The target is ribosomal RNA large subunit methyltransferase H.

Target sequence: MEITIVAVGKIKERYLKEGIAEYLKRLSPYARLAVIEVDDENAPENLSPAEAEKVVKKEGERILAKITPSSFVIALDLKGKNLSSEEFAHFISEKNLYGQSKLTFIIGGSLGLSREVLERADFKLSFGRMTYPHQLMRLILLEQIYRAFKIIRGEPYHK

Starting binder sequence: MSLEEFIEDLERAVELAKEIAEAAADGDDEALEELLEEFAEVDKRIDEYADENGDPDEIYEWARELWR

A model of the two together, with the target as the first chain:
Amino acid sequence: MEITIVAVGKIKERYLKEGIAEYLKRLSPYARLAVIEVDDENAPENLSPAEAEKVVKKEGERILAKITPSSFVIALDLKGKNLSSEEFAHFISEKNLYGQSKLTFIIGGSLGLSREVLERADFKLSFGRMTYPHQLMRLILLEQIYRAFKIIRGEPYHK
Amino acid sequence: MSLEEFIEDLERAVELAKEIAEAAADGDDEALEELLEEFAEVDKRIDEYADENGDPDEIYEWARELWR
């Protein structure tokens, strides 16, 4: 199974980069994982709604350029479906079983995802109602994926 | 802030990031609210230290060990 994470913006915090690298190492026996970072837009603090929409649209164009046409696309979206760890494990297992072995997860910037990206998505996933700092979203996603593979394989989960 | 206090904040930030990821997977919104509030405070102090003293590579090799 191939899993690509397309994320807007760079992680500035070196200690978080080390955490992402550790999760990628832990996941390597289960899947080929890659993280693709696309540039964010510089956004002033006092964005009008129209300016914010332009930022999100430009970021969306960069995201779409990185999506392999044949992949199953999962957008991380606050209004998406919230899955339990068992439901998410089942979701991943079914995709692999039915020949959808290329998954692309999308993490937007601080202003969210464009309409065009959400329309491209085959599924919208939520981690509940909490708003997370965008620099933690990669770690949160990687933990969910790791937990899912441990469930699929019936292996002990390590914290 | 001293180097020792920075190292303690770094250790705490890594611990918090792990706990936040786990609580998100568990759907524990009450724990998440508290953890995210503390993470923001600790991350701010880490950023302030880096702004004043630079971003020393040797200290972040310590962070790598904390994740393992």

All structures and changes in binding described here are computed predictions, not measurements.

Binder R68, the last residue, lies near the like-charged target K25. Should I expect R68Q to leave binding intact, or change it?

Result: Leave it intact, by prediction. Q68 only brushes target E22, R26 and K159, so the repulsion it removes probably matters little. The starting design remains the reference.

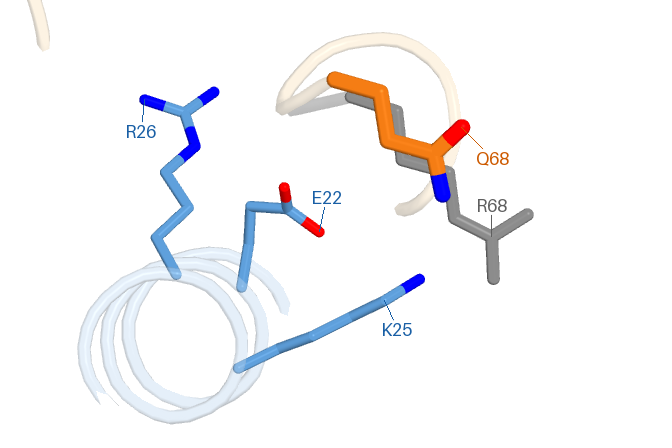
R68Q beside target E22, K25 and R26, with the old side chain gray, the new one orange and target residues blue. Throughout, dashed lines are the polar contacts of just the one model drawn; the text goes by what most predictions agree on, which may be fewer bonds.

Binder L10, in helix 1, packs against target Y15. True or false: the L10N variant would outperform the reference in binding.

Result: False, the two are predicted to tie. N10 hardly reaches Y15, while binder F39 picks up target P133. The leucine contact seems dispensable.

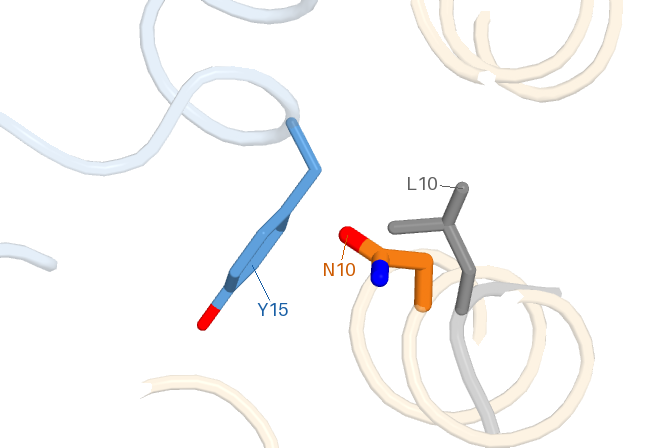
L10N beside target Y15.

Binder A24, in helix 1, rests on target Y132. Is A24V a gain, a loss or neutral for binding?

Result: A predicted gain. V24 keeps Y132 and adds target F127 and I140, and the backbone of binder A21 gains a hydrogen bond to target Q144. The larger side chain probably fills hydrophobic space that alanine leaves open. This variant becomes the reference.

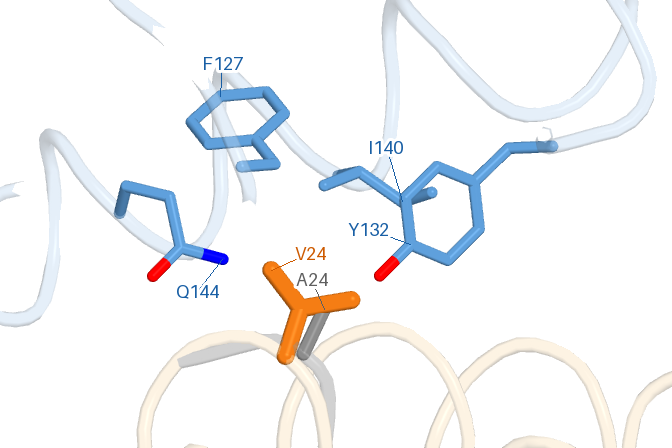
A24V among target F127, Y132, I140 and Q144.

In the new reference, binder R68 touches target E22 and remains near K25. Should I expect R68H to preserve binding, or change it?

Result: Preserve it, the prediction says. H68 packs against and hydrogen-bonds to target E22, but a bond at the chain's end may be too exposed to count. The reference stands.

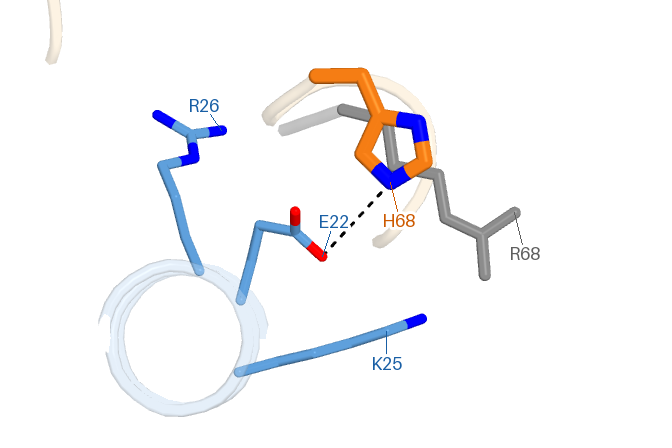
R68H beside target E22, K25 and R26.

Binder V24 contacts target F127, Y132 and I140. True or false: V24H would outperform the reference.

Result: False, a tie is predicted. H24 keeps all three contacts and hydrogen-bonds to target Y132, Q144 and the F127 backbone. Meanwhile, binder I20 loses target I140, and binder A21 loses its bond to Q144. The gains and losses may cancel, and valine stays.

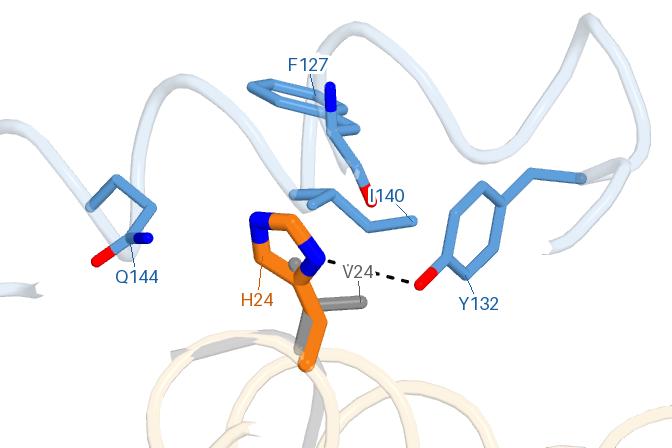
V24H among target F127, Y132, I140 and Q144.

Binder I20, in helix 1, packs against target L136 and I140. Would you label I20E a gain, a loss or neutral?

Result: A large predicted loss. The binder can no longer be placed reliably on the target. The likely cause is the cost of burying a charge against two hydrophobic side chains.

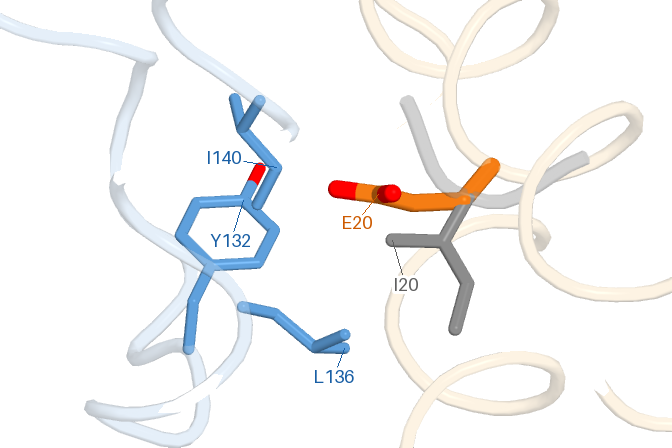
I20E laid onto the reference pose, with target Y132, L136 and I140.

In helix 1, binder A13 touches target Y15 and binder A25 touches target R147. Should I expect A13L/A25S to leave binding intact, or change it?

Result: Change it, much for the worse by prediction. L13 still meets Y15, and S25 hydrogen-bonds to target Q144 and R147, though binder D26 loses its salt bridge to R147. These contacts do not explain so large a drop, and neither mutation can be singled out.

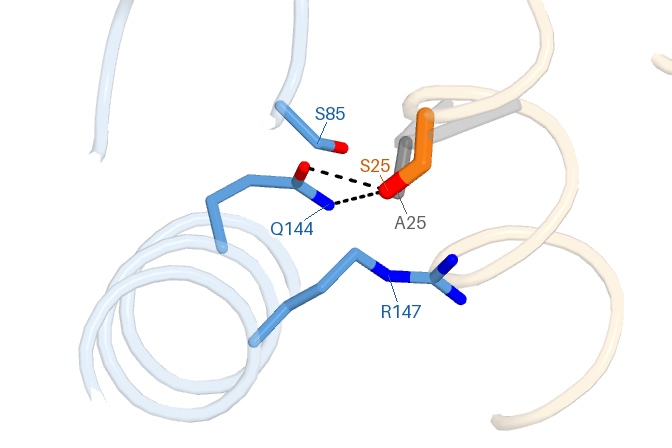
A25S, from A13L/A25S, beside target S85, Q144 and R147.

Binder L10 lies on target Y15, while binder A21 touches target E143 and bonds through its backbone to Q144. True or false: L10F/A21D would outperform the reference.

Result: False, it is predicted to fall far short, with no dependable binding arrangement. Aspartate could be repelled by target E143, or phenylalanine could crowd Y15; the pair cannot tell us which.

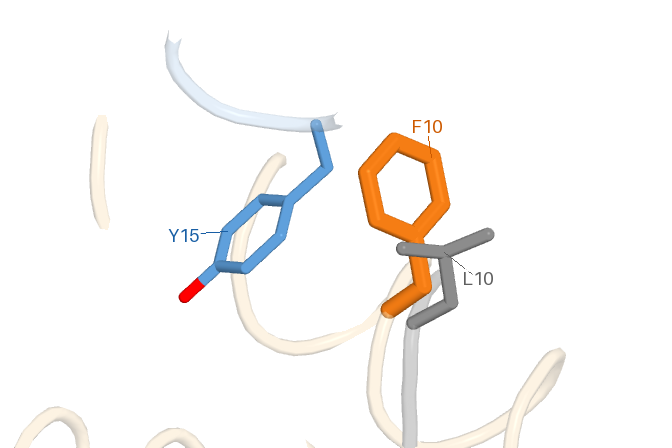
L10F, from L10F/A21D, laid onto the reference pose beside target Y15.

In helix 3, binder Y60 packs against target R14. Binder W67 contacts target E18, G19, E22, Y23 and L139, and makes hydrogen bonds to the Y15 backbone and R26. Is Y60R/W67H a gain, a loss or neutral?

Result: A large predicted loss. R60 lies against target R14 and Y15, but H67 holds no consistent contact, and binder F39, D43 and I46 all lose their interactions with Y15. Losing the broad tryptophan ring is a plausible cause, though this variant alone cannot establish that.

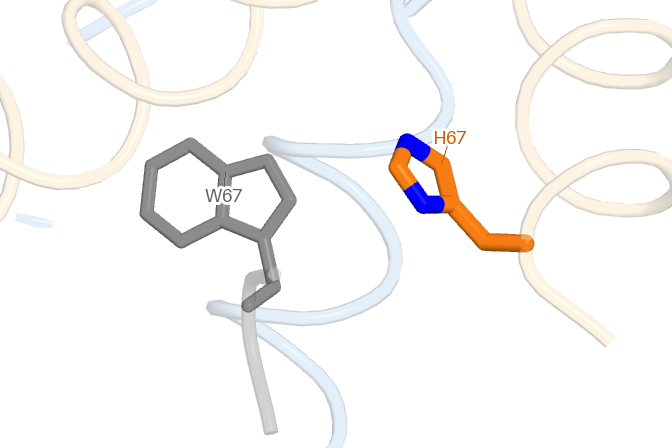
W67H, from Y60R/W67H, with the old binder laid onto the new pose and no target residue close enough to draw.

Binder Y60 rests on target R14. Should I expect Y60L to preserve binding, or change it?

Result: Preserve it, in the prediction. L60 packs against target R14 and E18, suggesting that an aromatic ring is unnecessary here. The reference is unchanged.

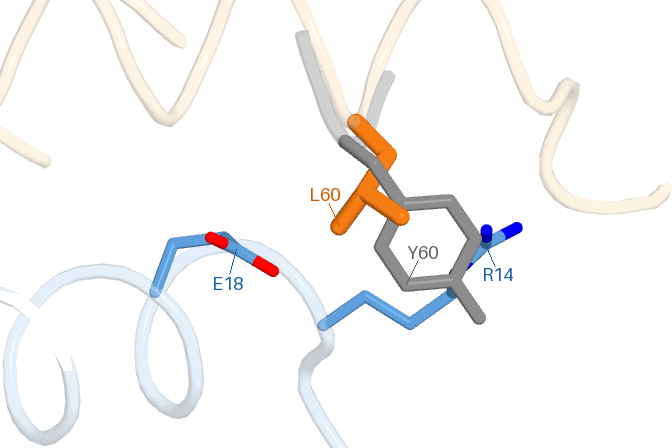
Y60L beside target R14 and E18.

Again starting from binder Y60 against target R14, true or false: Y60R alone would outperform the reference.

Result: False, they are predicted to tie. R60 packs against target R14 and E18, despite sharing the charge of R14. Since Y60R is tolerated alone, W67H is the likely source of the earlier pair's loss.

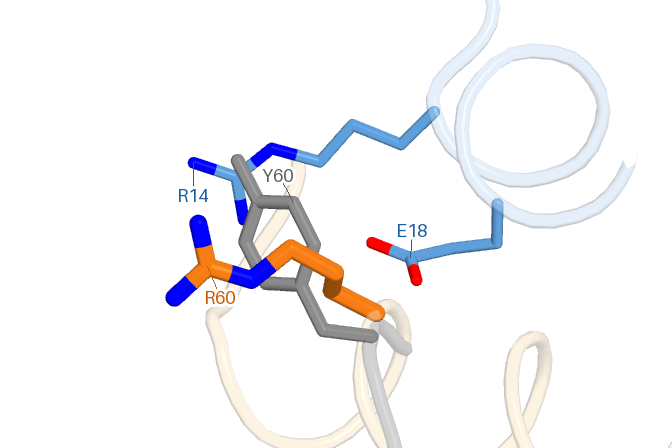
Y60R beside target R14 and E18.

Binder A17, in helix 1, only grazes target L136. Would you label A17E a gain, a loss or neutral?

Result: A large predicted loss, leaving no trustworthy placement of the binder. Glutamate probably forces bulk and charge into a tight hydrophobic spot. A residue with little contact is not necessarily free to change.

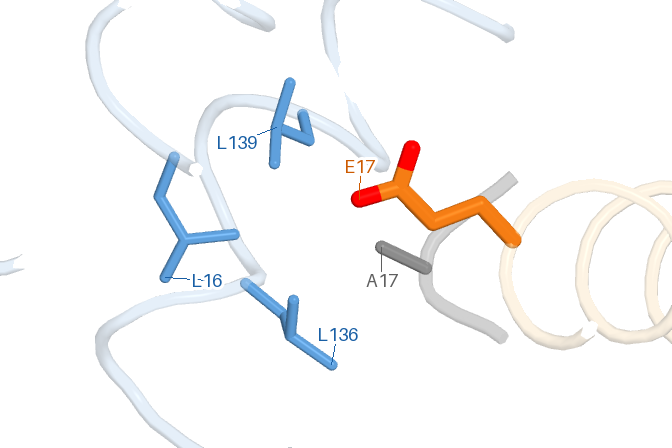
A17E laid onto the reference pose, with target L16, L136 and L139.

Binder L10 packs against target Y15. Should I expect L10V to leave binding intact, or change it?

Result: Leave it intact, by prediction. V10 still reaches Y15. Binder Y60 gains target E18, while binder I20, D26 and F39 lose target L136, R147 and Y15 respectively. As with asparagine, a smaller residue appears acceptable, but it is not carried forward.

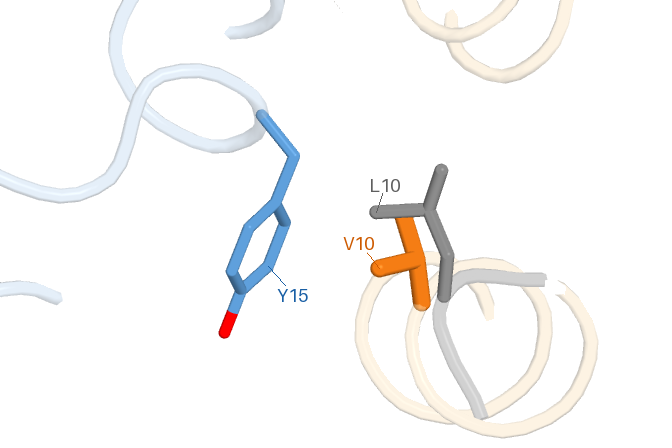
L10V beside target Y15.

Binder A25 sits against target R147. True or false: A25G would outperform the reference.

Result: False, the prediction is a tie. The G25 backbone hydrogen-bonds to target S85 and R147, and the backbone of binder E22 also bonds to R147. These may offset the missing methyl group. Alanine stays.

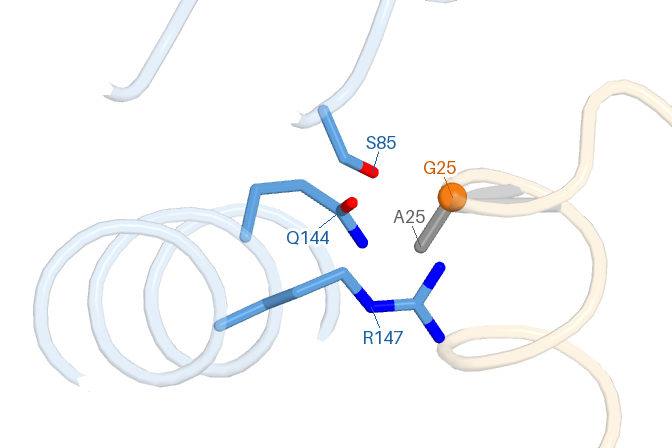
A25G beside target S85, Q144 and R147.

Binder F39, in helix 2, packs against target Y15 and L136. Is F39M a gain, a loss or neutral?

Result: A predicted loss. M39 keeps Y15 but not L136. Binder D43 picks up target E13, while binder L36 loses target P133 and binder D26 loses its salt bridge to R147. Flexible methionine probably fills this hydrophobic space less well than a rigid ring.

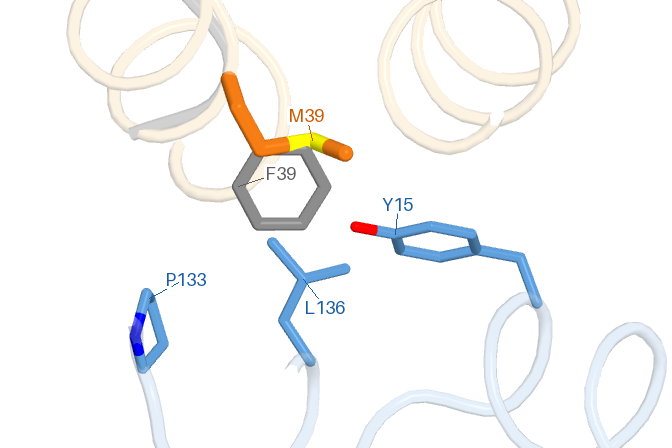
F39M among target Y15, P133 and L136.

Binder I20 contacts target L136 and I140, and binder P56, in a loop, just brushes target R14. Should I expect I20V/P56L to preserve binding, or change it?

Result: Change it, for the better by prediction. V20 packs against target Y132 and I140, while L56 makes no lasting target contact. Binder F39 gains target L16, and binder D43 and D47 meet target E13, though the D26 salt bridge and the contact of W67 with target E18 disappear. The binder may settle differently, but neither mutation can be credited alone. Both enter the reference.

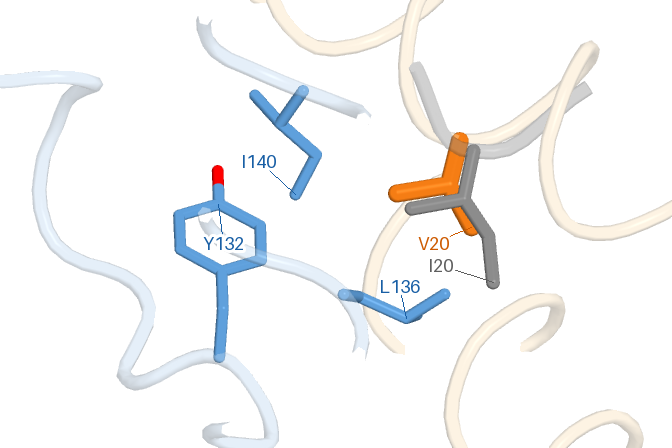
I20V, from I20V/P56L, among target Y132, L136 and I140.

Binder A21 touches target E143 and bonds through its backbone to Q144. True or false: A21F would outperform the reference.

Result: True, it is predicted to bind better. F21 retains both interactions and reaches target Y23, L139 and I140, probably filling a largely hydrophobic hollow. Among other shifts, binder E22 gains a salt bridge to target R147 and binder E33 meets target M130, while binder V20 loses Y132. This variant becomes the reference.

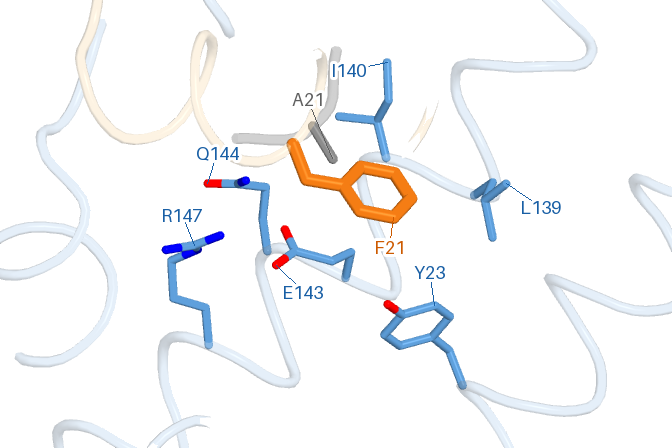
A21F among target Y23, L139, I140, E143, Q144 and R147.

Binder R68 still lies near target K25. Would you label R68K a gain, a loss or neutral?

Result: Neutral, by prediction. K68 touches target E22 and keeps a positive charge near K25. Elsewhere, binder D29 forms a salt bridge to target R129 and binder F39 regains target L16. The terminal residue again seems to matter little, and arginine stays.

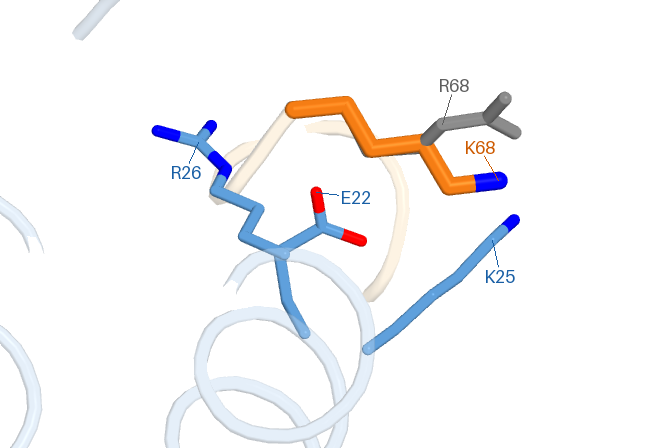
R68K beside target E22, K25 and R26.

In helix 2, binder E33 touches target M130, and binder D43 hydrogen-bonds to target Y15 while lying against the like-charged E13. Should I expect E33K/D43E to leave binding intact, or change it?

Result: Leave it intact, the prediction says. K33 still touches M130, and E43 keeps the hydrogen bond and its closeness to E13 while also packing against Y15. The interactions change little, which may explain the tie. Neither mutation is kept.

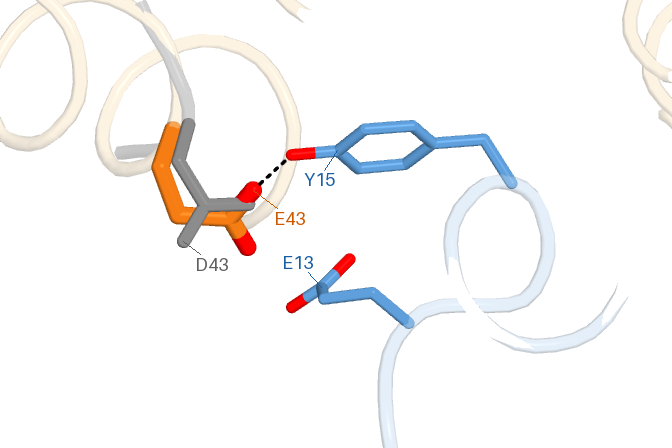
D43E, from E33K/D43E, beside target E13 and Y15.

The best design carries I20V, A21F, A24V and P56L, and is predicted to bind far better than the starting binder, with a confidently modelled interface.

Final binder sequence: MSLEEFIEDLERAVELAKEVFEAVADGDDEALEELLEEFAEVDKRIDEYADENGDLDEIYEWARELWR

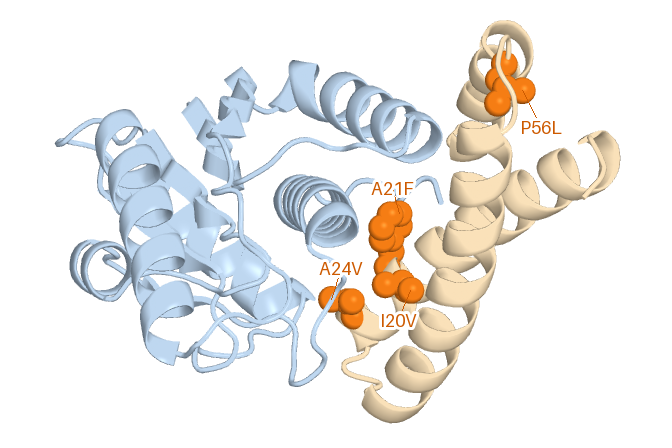
The final complex, with the target pale blue, the binder pale orange and side chains that differ from the start as orange spheres.

The predictions favor a binder that covers the hydrophobic surface formed by target Y23, F127, Y132, L136, L139 and I140. On the binder, that means a nonpolar branched residue at 20, phenylalanine at 21, and something larger than alanine at 24, where valine suffices and histidine does as well. They also favor phenylalanine at binder position 39, against target L136, and apparently tryptophan at 67, spanning target E18, G19, E22 and L139.

Binder positions 10, 25, 60 and 68 each accept at least one substitution with no predicted benefit, and extra hydrogen bonds alone do not reliably help. The clearest thing to avoid is glutamate at binder position 17 or 20, facing the hydrophobic surface. The predictions also disfavor F39M and the pairs A13L/A25S, L10F/A21D and Y60R/W67H.